A helical minibinder against SitA

The surface covered on SitA, a periplasmic iron and manganese binding protein of Enterobacterales, comprised a proline-rich N-terminal stretch and neighboring helices and loops, where hydrophobic side chains lay among charged ones. An 88-residue minibinder met it mainly through its fourth and fifth helices. All structures and binding outcomes described here were computed rather than measured.

Target sequence: MPILIKPRLPKPLPPLRKQIAELPENQRWMVTSEGAFSYLARDLGLKELYLWPINADQQGTPQQVRKVVDMVKKNHIPAVFSESTISDKPARQVARETGAHYGGVLYVDSLSTENGPVPTYIDLLKVTTSTLVQGIKAGKREK

Starting binder sequence: SSRMRERFEEILRSAPNSEEAAEAVLRAAEAEGMTLDEFLDAMEEILENGGEAAVNRLVLGLMRKARANDEAYWDLAVEMADRLGRRR

Predicted structure:
Amino acid sequence: MPILIKPRLPKPLPPLRKQIAELPENQRWMVTSEGAFSYLARDLGLKELYLWPINADQQGTPQQVRKVVDMVKKNHIPAVFSESTISDKPARQVARETGAHYGGVLYVDSLSTENGPVPTYIDLLKVTTSTLVQGIKAGKREK
Amino acid sequence: SSRMRERFEEILRSAPNSEEAAEAVLRAAEAEGMTLDEFLDAMEEILENGGEAAVNRLVLGLMRKARANDEAYWDLAVEMADRLGRRR
Repeated sequence: MPILIKPRLPKPLPPLRKQIAELPENQRWMVTSEGAFSYLARDLGLKELYLWPINADQQGTPQQVRKVVDMVKKNHIPAVFSESTISDKPARQVARETGAHYGGVLYVDSLSTENGPVPTYIDLLKVTTSTLVQGIKAGKREK
Repeated sequence: SSRMRERFEEILRSAPNSEEAAEAVLRAAEAEGMTLDEFLDAMEEILENGGEAAVNRLVLGLMRKARANDEAYWDLAVEMADRLGRRR
């Protein structure tokens, strides 16, 4: 599509990126189950870690979990998260095995119901950023 | 034009889901030969006329299409979300 062909200068998510930048750099991790958030992580200034890539044939295998558990321990990552569209069990397992805080549910690629926490896309980005920041801060305090 | 604004708003409101809404409005803009700037101006006009729900639907459709595999959909979605946020 012609509208999508020309690259535009990336526009940061100014107030949202600023919230992330207030965290110590070594704590700026976005740990999820599925690797569906690469552009969000990039634009918010978060290092990305996930159990399986988007469209993976296998999801939540012991090897996928072990790899992420090792990385969470190695990098002293304070929190891990799950997504609204898939099971929270793999993320909770990583949290349990590493001592990292389970920071809750990210709604980046879906809406909650009208009465849920994310009724519009503007709210989606704000809530997701707040969830990430609060989860990371809570993981720091628990250590 | 106001005709294009009204057409785009109708597509965004009436499509069966947000992904189809995004696809249909982009296809309509392409058929008109619109530049990116002209398209963004049309979306801004929708916002000026109280069409925030329609633009939010476009953003959701673009985000779902982007899902880590198409930076252009992501970039457009972020641009639209930023413009929505500035009007609130």

Each step edited the binder and was compared with the template, the best design up to that point.

Step 1 changed Leu47 to Phe in helix 3 and Val59 to Met in helix 4. The predicted binding was essentially unchanged, and the template stayed. Neither residue at position 47 held a steady contact, while Met59 lay against the target's Tyr121 as valine had. The pose shifted, costing binder Asn56 its hydrogen bond to the Tyr121 backbone.

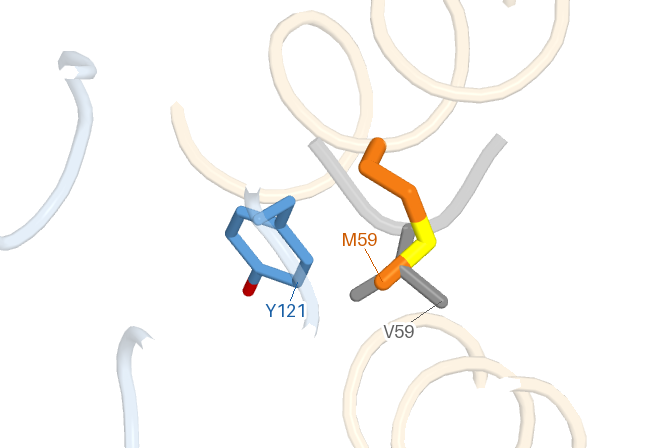
Val59 to Met beside target Tyr121, with the old side chain gray, the new one orange and target residues blue. In every panel, a dashed line is a polar contact in that particular model; only those that persist from model to model count as bonds in the text.

Step 2 combined Leu26 to Phe, in helix 2, with Leu47 to Phe. The modelled interaction suffered, and both were dropped. Leu26 had rested on the target's Ile3, but the variant could not be placed reliably, leaving no contacts to explain the loss.

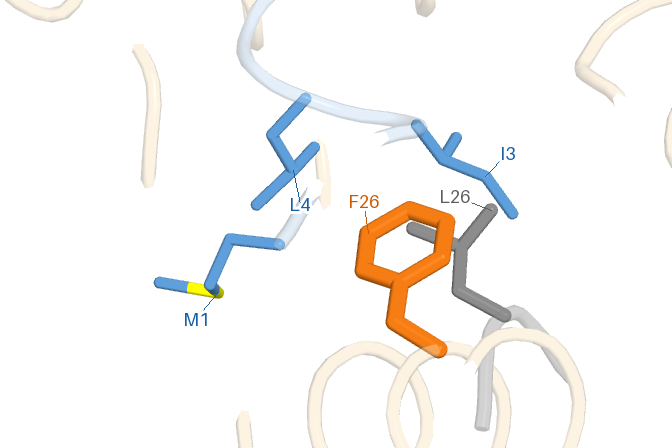
Leu26 to Phe, with target Met1, Ile3 and Leu4.

In step 3, Leu76 to Val and Ala81 to Leu, both in helix 5, were expected to leave affinity intact. The larger Leu81 packed against the target's Tyr121 and Leu125, which alanine had only grazed, whereas the shorter Val76 nearly lost the target's Leu4. These changes may have cancelled, and neither edit was kept.

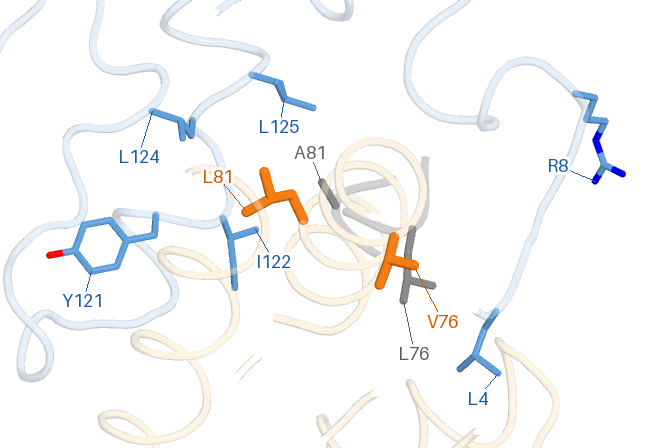
Ala81 to Leu and Leu76 to Val, with target Leu4, Tyr121 and Leu125.

Step 4 changed Glu79 to Gly in helix 5 and the terminal Arg88 to His. The predicted effect on binding was neutral, and the template stood. The old residues had only brushed the target's Arg8 and Ile122, respectively, so there was probably little to lose. Gly79 grazed the target's Leu9, and His88 found no lasting partner.

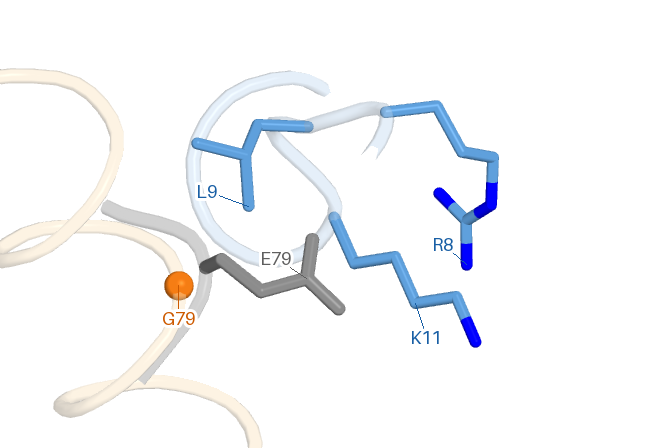
Glu79 to Gly, with target Arg8, Leu9 and Lys11.

Step 5 tried Leu26 to Phe alone. The variant was predicted to bind about as well and was not adopted. The ring settled on the target's Leu4 instead of Ile3, while binder Tyr73 lost Leu4, apparently an even exchange of hydrophobic contacts.

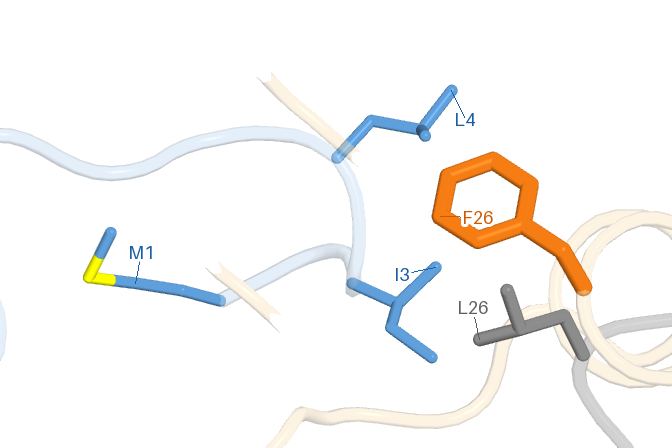
Leu26 to Phe, with target Met1, Ile3 and Leu4.

Step 6 changed Asp70 to Met, in the loop before helix 5, and Trp74 to Leu, within that helix. Modelled binding moved sharply downward, and both were discarded. No dependable pose emerged. Asp70 had been marginal, but Trp74 had covered the target's Tyr39 and Leu40 and hydrogen-bonded to its Asp43. Leucine has neither the broad ring nor its NH donor, making this edit the likelier cause.

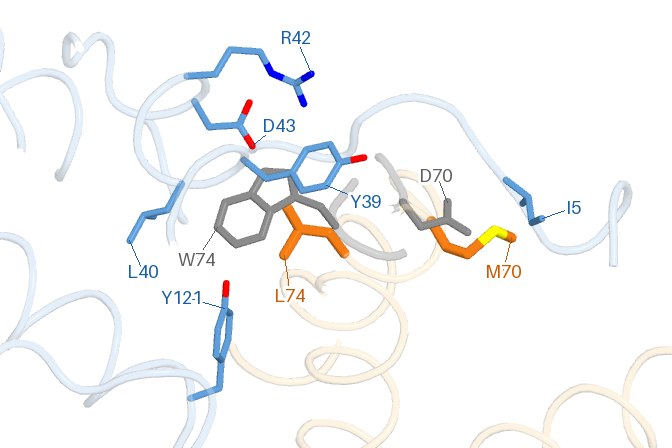
Trp74 to Leu and Asp70 to Met, with target Tyr39, Leu40 and Asp43.

Step 7 paired Val59 to Met with Asp75 to Arg in helix 5. The computed result was a gain in binding, and this became the template. In a shifted pose, Met59 reached the target's Val118 as well as Tyr121. Asp75 had bonded through its backbone to the target's Arg8; Arg75 bonded to the Arg8 backbone and lay along Leu9 and Pro10, despite the like charge of target Arg42 nearby. Long side chains seemed to suit both sites, though their contributions were not separated.

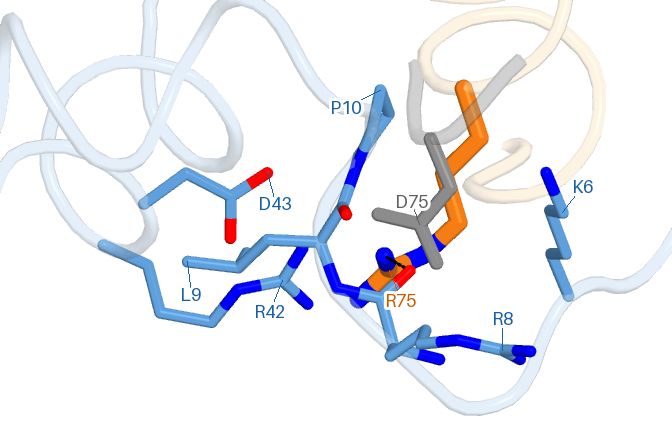
Asp75 to Arg, with target Arg8, Leu9, Pro10 and Arg42.

Step 8 changed Leu36 to Ile in helix 3 and Glu71 to Asn in helix 5. The predicted interaction suffered, and the template was retained. Ile36 packed on the target's Arg8, where leucine had grazed Ile3. Asn71 still touched the target's Tyr39 but lacked glutamate's backbone hydrogen bond to it and salt bridge to Arg42, plausibly the costlier change.

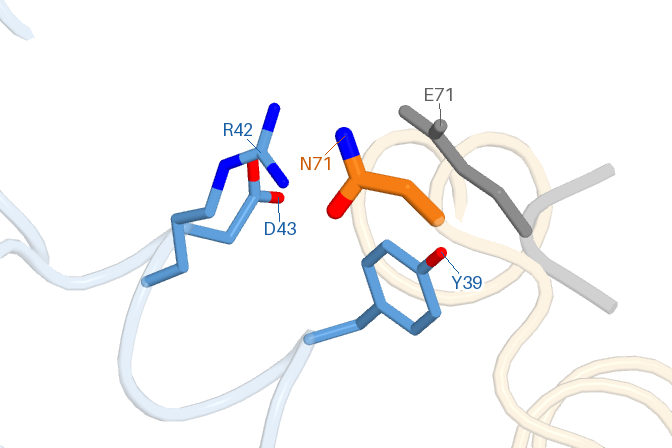
Glu71 to Asn, with target Tyr39, Arg42 and Asp43.

In step 9, Glu71 to Gln and Glu79 to Asp were expected to lower affinity, and neither was kept. Glutamine preserved glutamate's length but not its charge, and the bridge to the target's Arg42 again vanished. Asp79 traded packing on the target's Pro10 for salt bridges to Arg8 and Arg17, apparently too little compensation as the pose shifted.

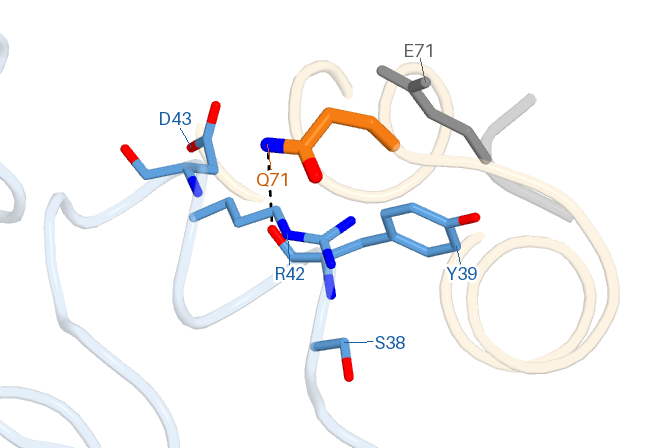
Glu71 to Gln, with target Tyr39 and Arg42.

Step 10 made Leu47 to Phe alone. Its predicted effect on binding was positive, and it joined the template. Leucine had made no steady contact, whereas the ring reached the target's Pro119, a favorable type of partner for an aromatic face. The same edit had found no partner in step 1, so its value probably depended on the pose adopted in step 7.

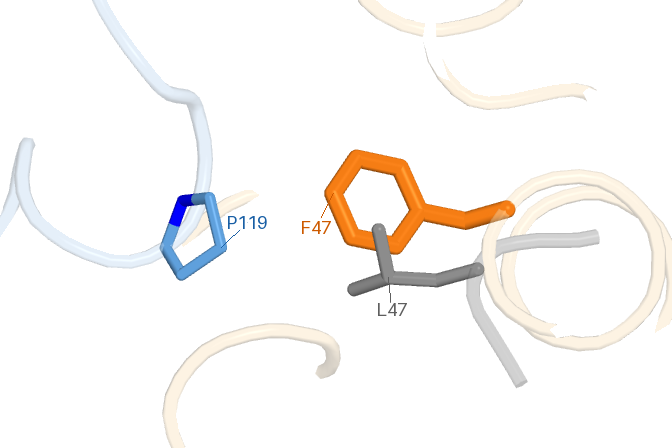
Leu47 to Phe beside target Pro119.

Step 11 combined Leu26 to Phe with Ala68 to Asn, in the loop after helix 4. The variant was predicted to bind better and became the template. Phe26 sat on the target's Ile3, where leucine had by then touched Met1 and Leu4. Asn68 skimmed the target's Tyr39, Ile54 and Asn55, where alanine had held no contact. Binder Phe47 moved onto target Val118, and binder Asn56 gained Gly116 and Pro117. The benefit could not be assigned to either edit.

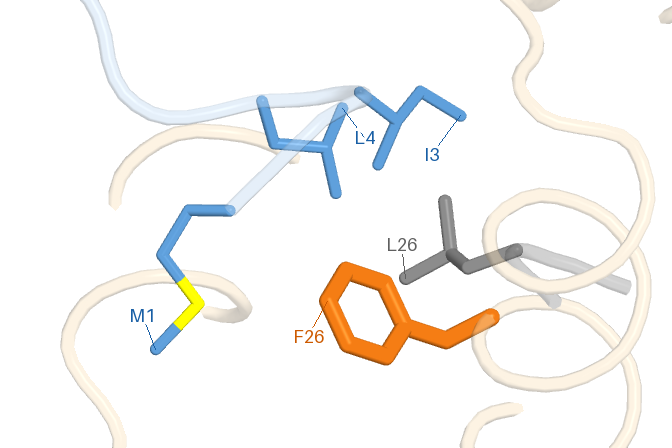
Leu26 to Phe, with target Met1, Ile3 and Leu4.

Step 12 changed Asn56 to Asp in helix 4. Computed binding moved steeply downward, and the edit was rejected. Aspartate kept the target's Gly116 and Pro117 but lost both packing on Val118 and the hydrogen bond to its backbone. The two side chains are nearly the same shape, so the likely cause was replacing an amide donor with a charged group unable to donate to a carbonyl.

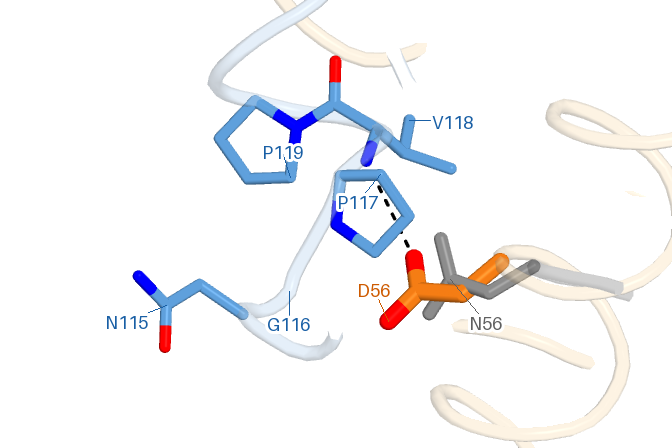
Asn56 to Asp, with target Gly116, Pro117 and Val118.

Step 13 changed Arg75 to Ala and Leu76 to Met. The prediction was a large loss of binding, and the template stayed. Arg75 had been bonding to the target's backbone at Lys6 and Arg8, packing on Pro10 and pairing with Asp43; alanine merely brushed Pro10. Met76 gained the target's Ile3 and Leu4, which seemingly could not replace that network.

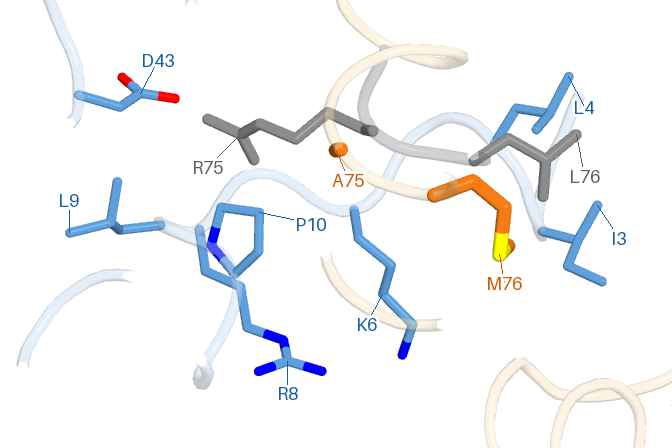
Arg75 to Ala and Leu76 to Met, with target Ile3, Leu4, Lys6, Arg8 and Asp43.

Step 14 changed Asp70 to His and Arg88 to Glu. The modelled interaction suffered greatly, and both were dropped. His70 gained a backbone hydrogen bond to the target's Tyr39, while Glu88 lost arginine's faint contacts with the target's Asn115 and Pro119. Binder Phe26 and Asn56 also lost packing, but the local changes did not explain so large a decline.

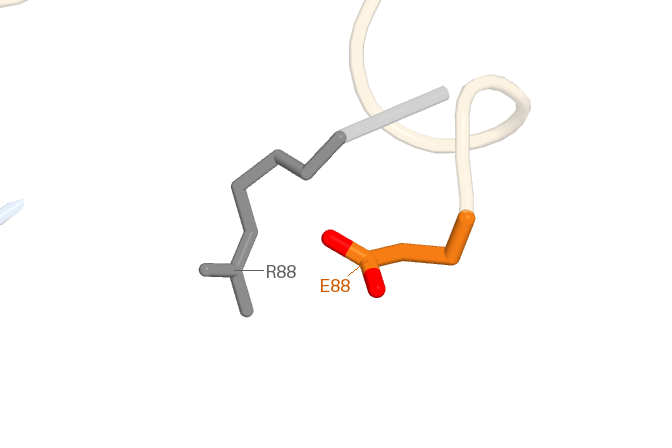
Arg88 to Glu, with the old binder laid onto the new pose and no target residue near enough to draw.

In step 15, Glu79 to Pro was expected to lower affinity and was set aside. Proline still touched the target's Pro10, but binder Arg75 lost that residue and its bond to the Arg8 backbone. Lacking a backbone NH, proline may have distorted helix 5 one turn from the arginine.

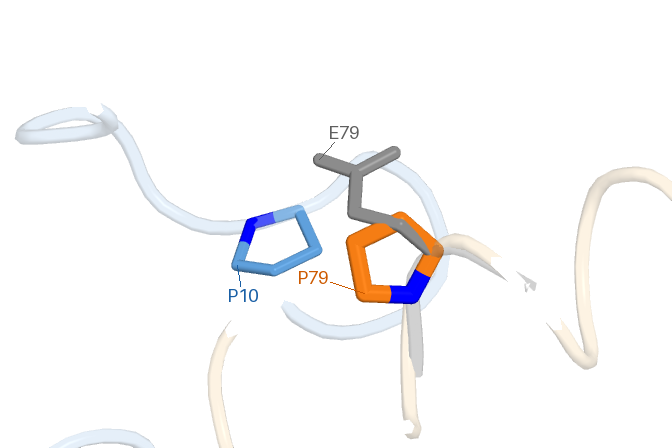
Glu79 to Pro beside target Pro10.

Step 16 changed the loop residue Asn69 to Leu and Arg75 to Ser. The predicted effect on binding was negative, and the template stood. Leu69 lost asparagine's backbone hydrogen bond to the target's Tyr39, and Ser75 kept none of arginine's contacts. As with alanine, a short side chain at position 75 seemed unable to span the gap.

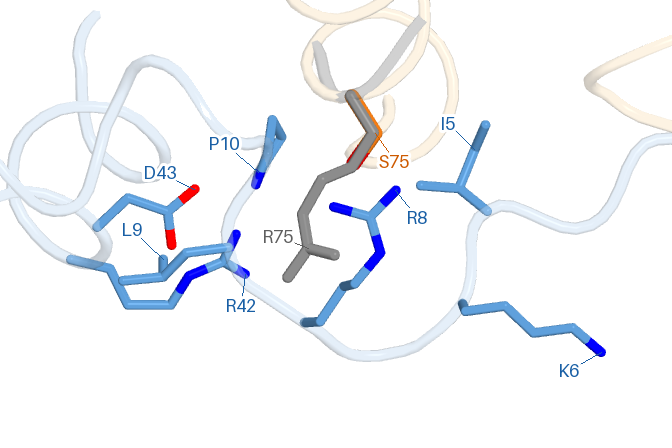
Arg75 to Ser, with target Lys6, Arg8, Pro10 and Asp43.

Step 17 changed Phe26 to Asp and Ala66 to Asn in helix 4. The variant was predicted to bind much worse and was discarded. Asp26 touched the target's Met1 instead of Ile3, and Asn66 packed on Tyr39, which alanine had grazed. A carboxylate probably suited the hydrophobic N-terminus poorly, and the shifted pose also cost binder Phe47 and Asn56 contacts.

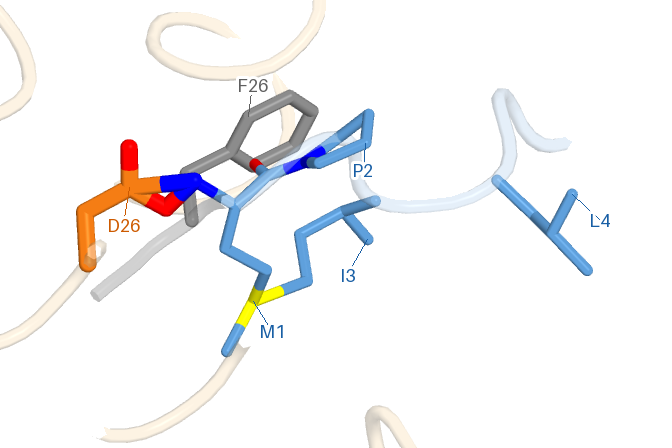
Phe26 to Asp, with target Met1, Ile3 and Leu4.

Step 18 changed Glu79 to Met and Asp82 to Tyr, both in helix 5. Modelled binding moved far downward, and neither was kept. Met79 held the target's Pro10 only loosely. Tyr82 lost aspartate's packing on the target's Lys11 and Pro12 and its salt bridge to Lys11, suggesting that a small acid fitted there better than a bulky ring.

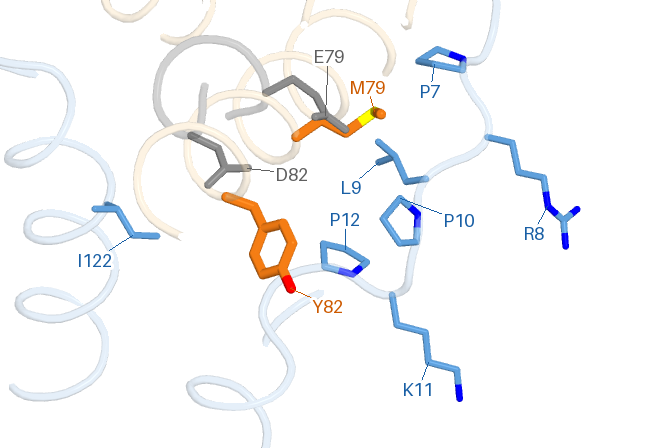
Asp82 to Tyr and Glu79 to Met, with target Pro10, Lys11 and Pro12.

Step 19 paired Glu71 to Asp with Glu79 to Met. The computed outcome was a large loss of binding, and the template stayed. Asp71 kept the bridge to the target's Arg42 but lost the backbone bond to Tyr39. Met79 packed on the target's Pro7 and Pro10, while binder Arg75 lost its bond to Arg8. Charge at position 71 was apparently not sufficient, although Met79, shared with step 18, may have been responsible.

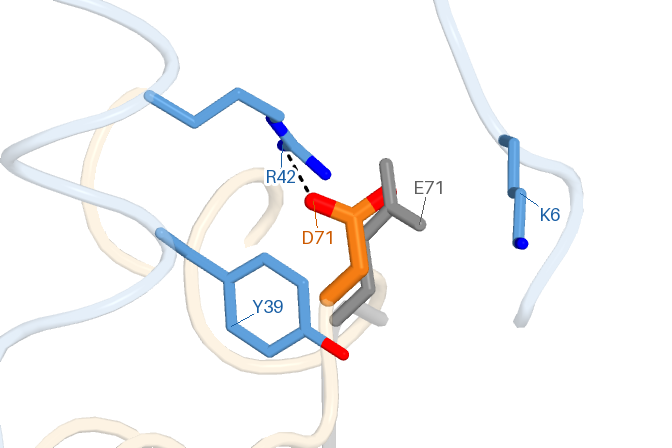
Glu71 to Asp, with target Lys6, Tyr39 and Arg42.

The best design was the template from step 11, carrying Leu26 to Phe, Leu47 to Phe, Val59 to Met, Ala68 to Asn and Asp75 to Arg. It had a confidently modelled interface and was predicted to bind far better than the start.

Final binder sequence: SSRMRERFEEILRSAPNSEEAAEAVFRAAEAEGMTLDEFLDAMEEIFENGGEAAVNRLMLGLMRKARNNDEAYWRLAVEMADRLGRRR

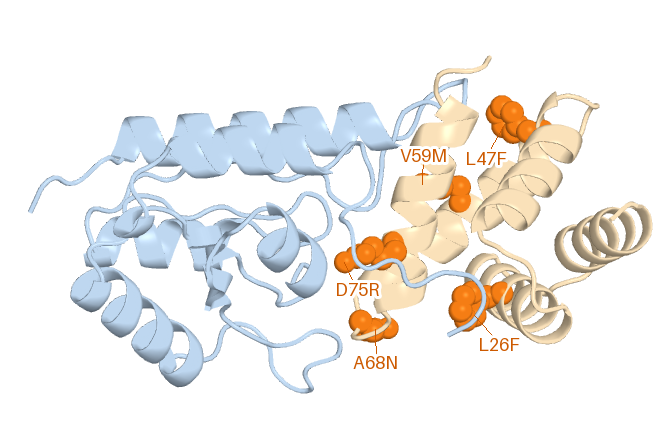
The final complex, with the target pale blue, the binder pale orange and side chains differing from the start as orange spheres.

The predictions favored a binder whose fifth helix offered Trp74 to the target's Tyr39, Leu40 and Asp43, the long donor Arg75 to Asp43 and the N-terminal backbone, and the acids Glu71 and Asp82 to Arg42 and Lys11. Much of this evidence came from paired edits. Single edits supported the amide of binder Asn56 at the target's Val118 backbone and, once the pose allowed, aromatic Phe47 beside the same loop. Hydrophobic cover from binder Met59 on target Val118 and Tyr121, and from Phe26 on target Ile3, completed the favored pattern. The predictions disfavored acids at binder positions 26 and 56, short residues at 75, replacement of Glu71, Trp74 or Asp82, and proline or methionine at 79.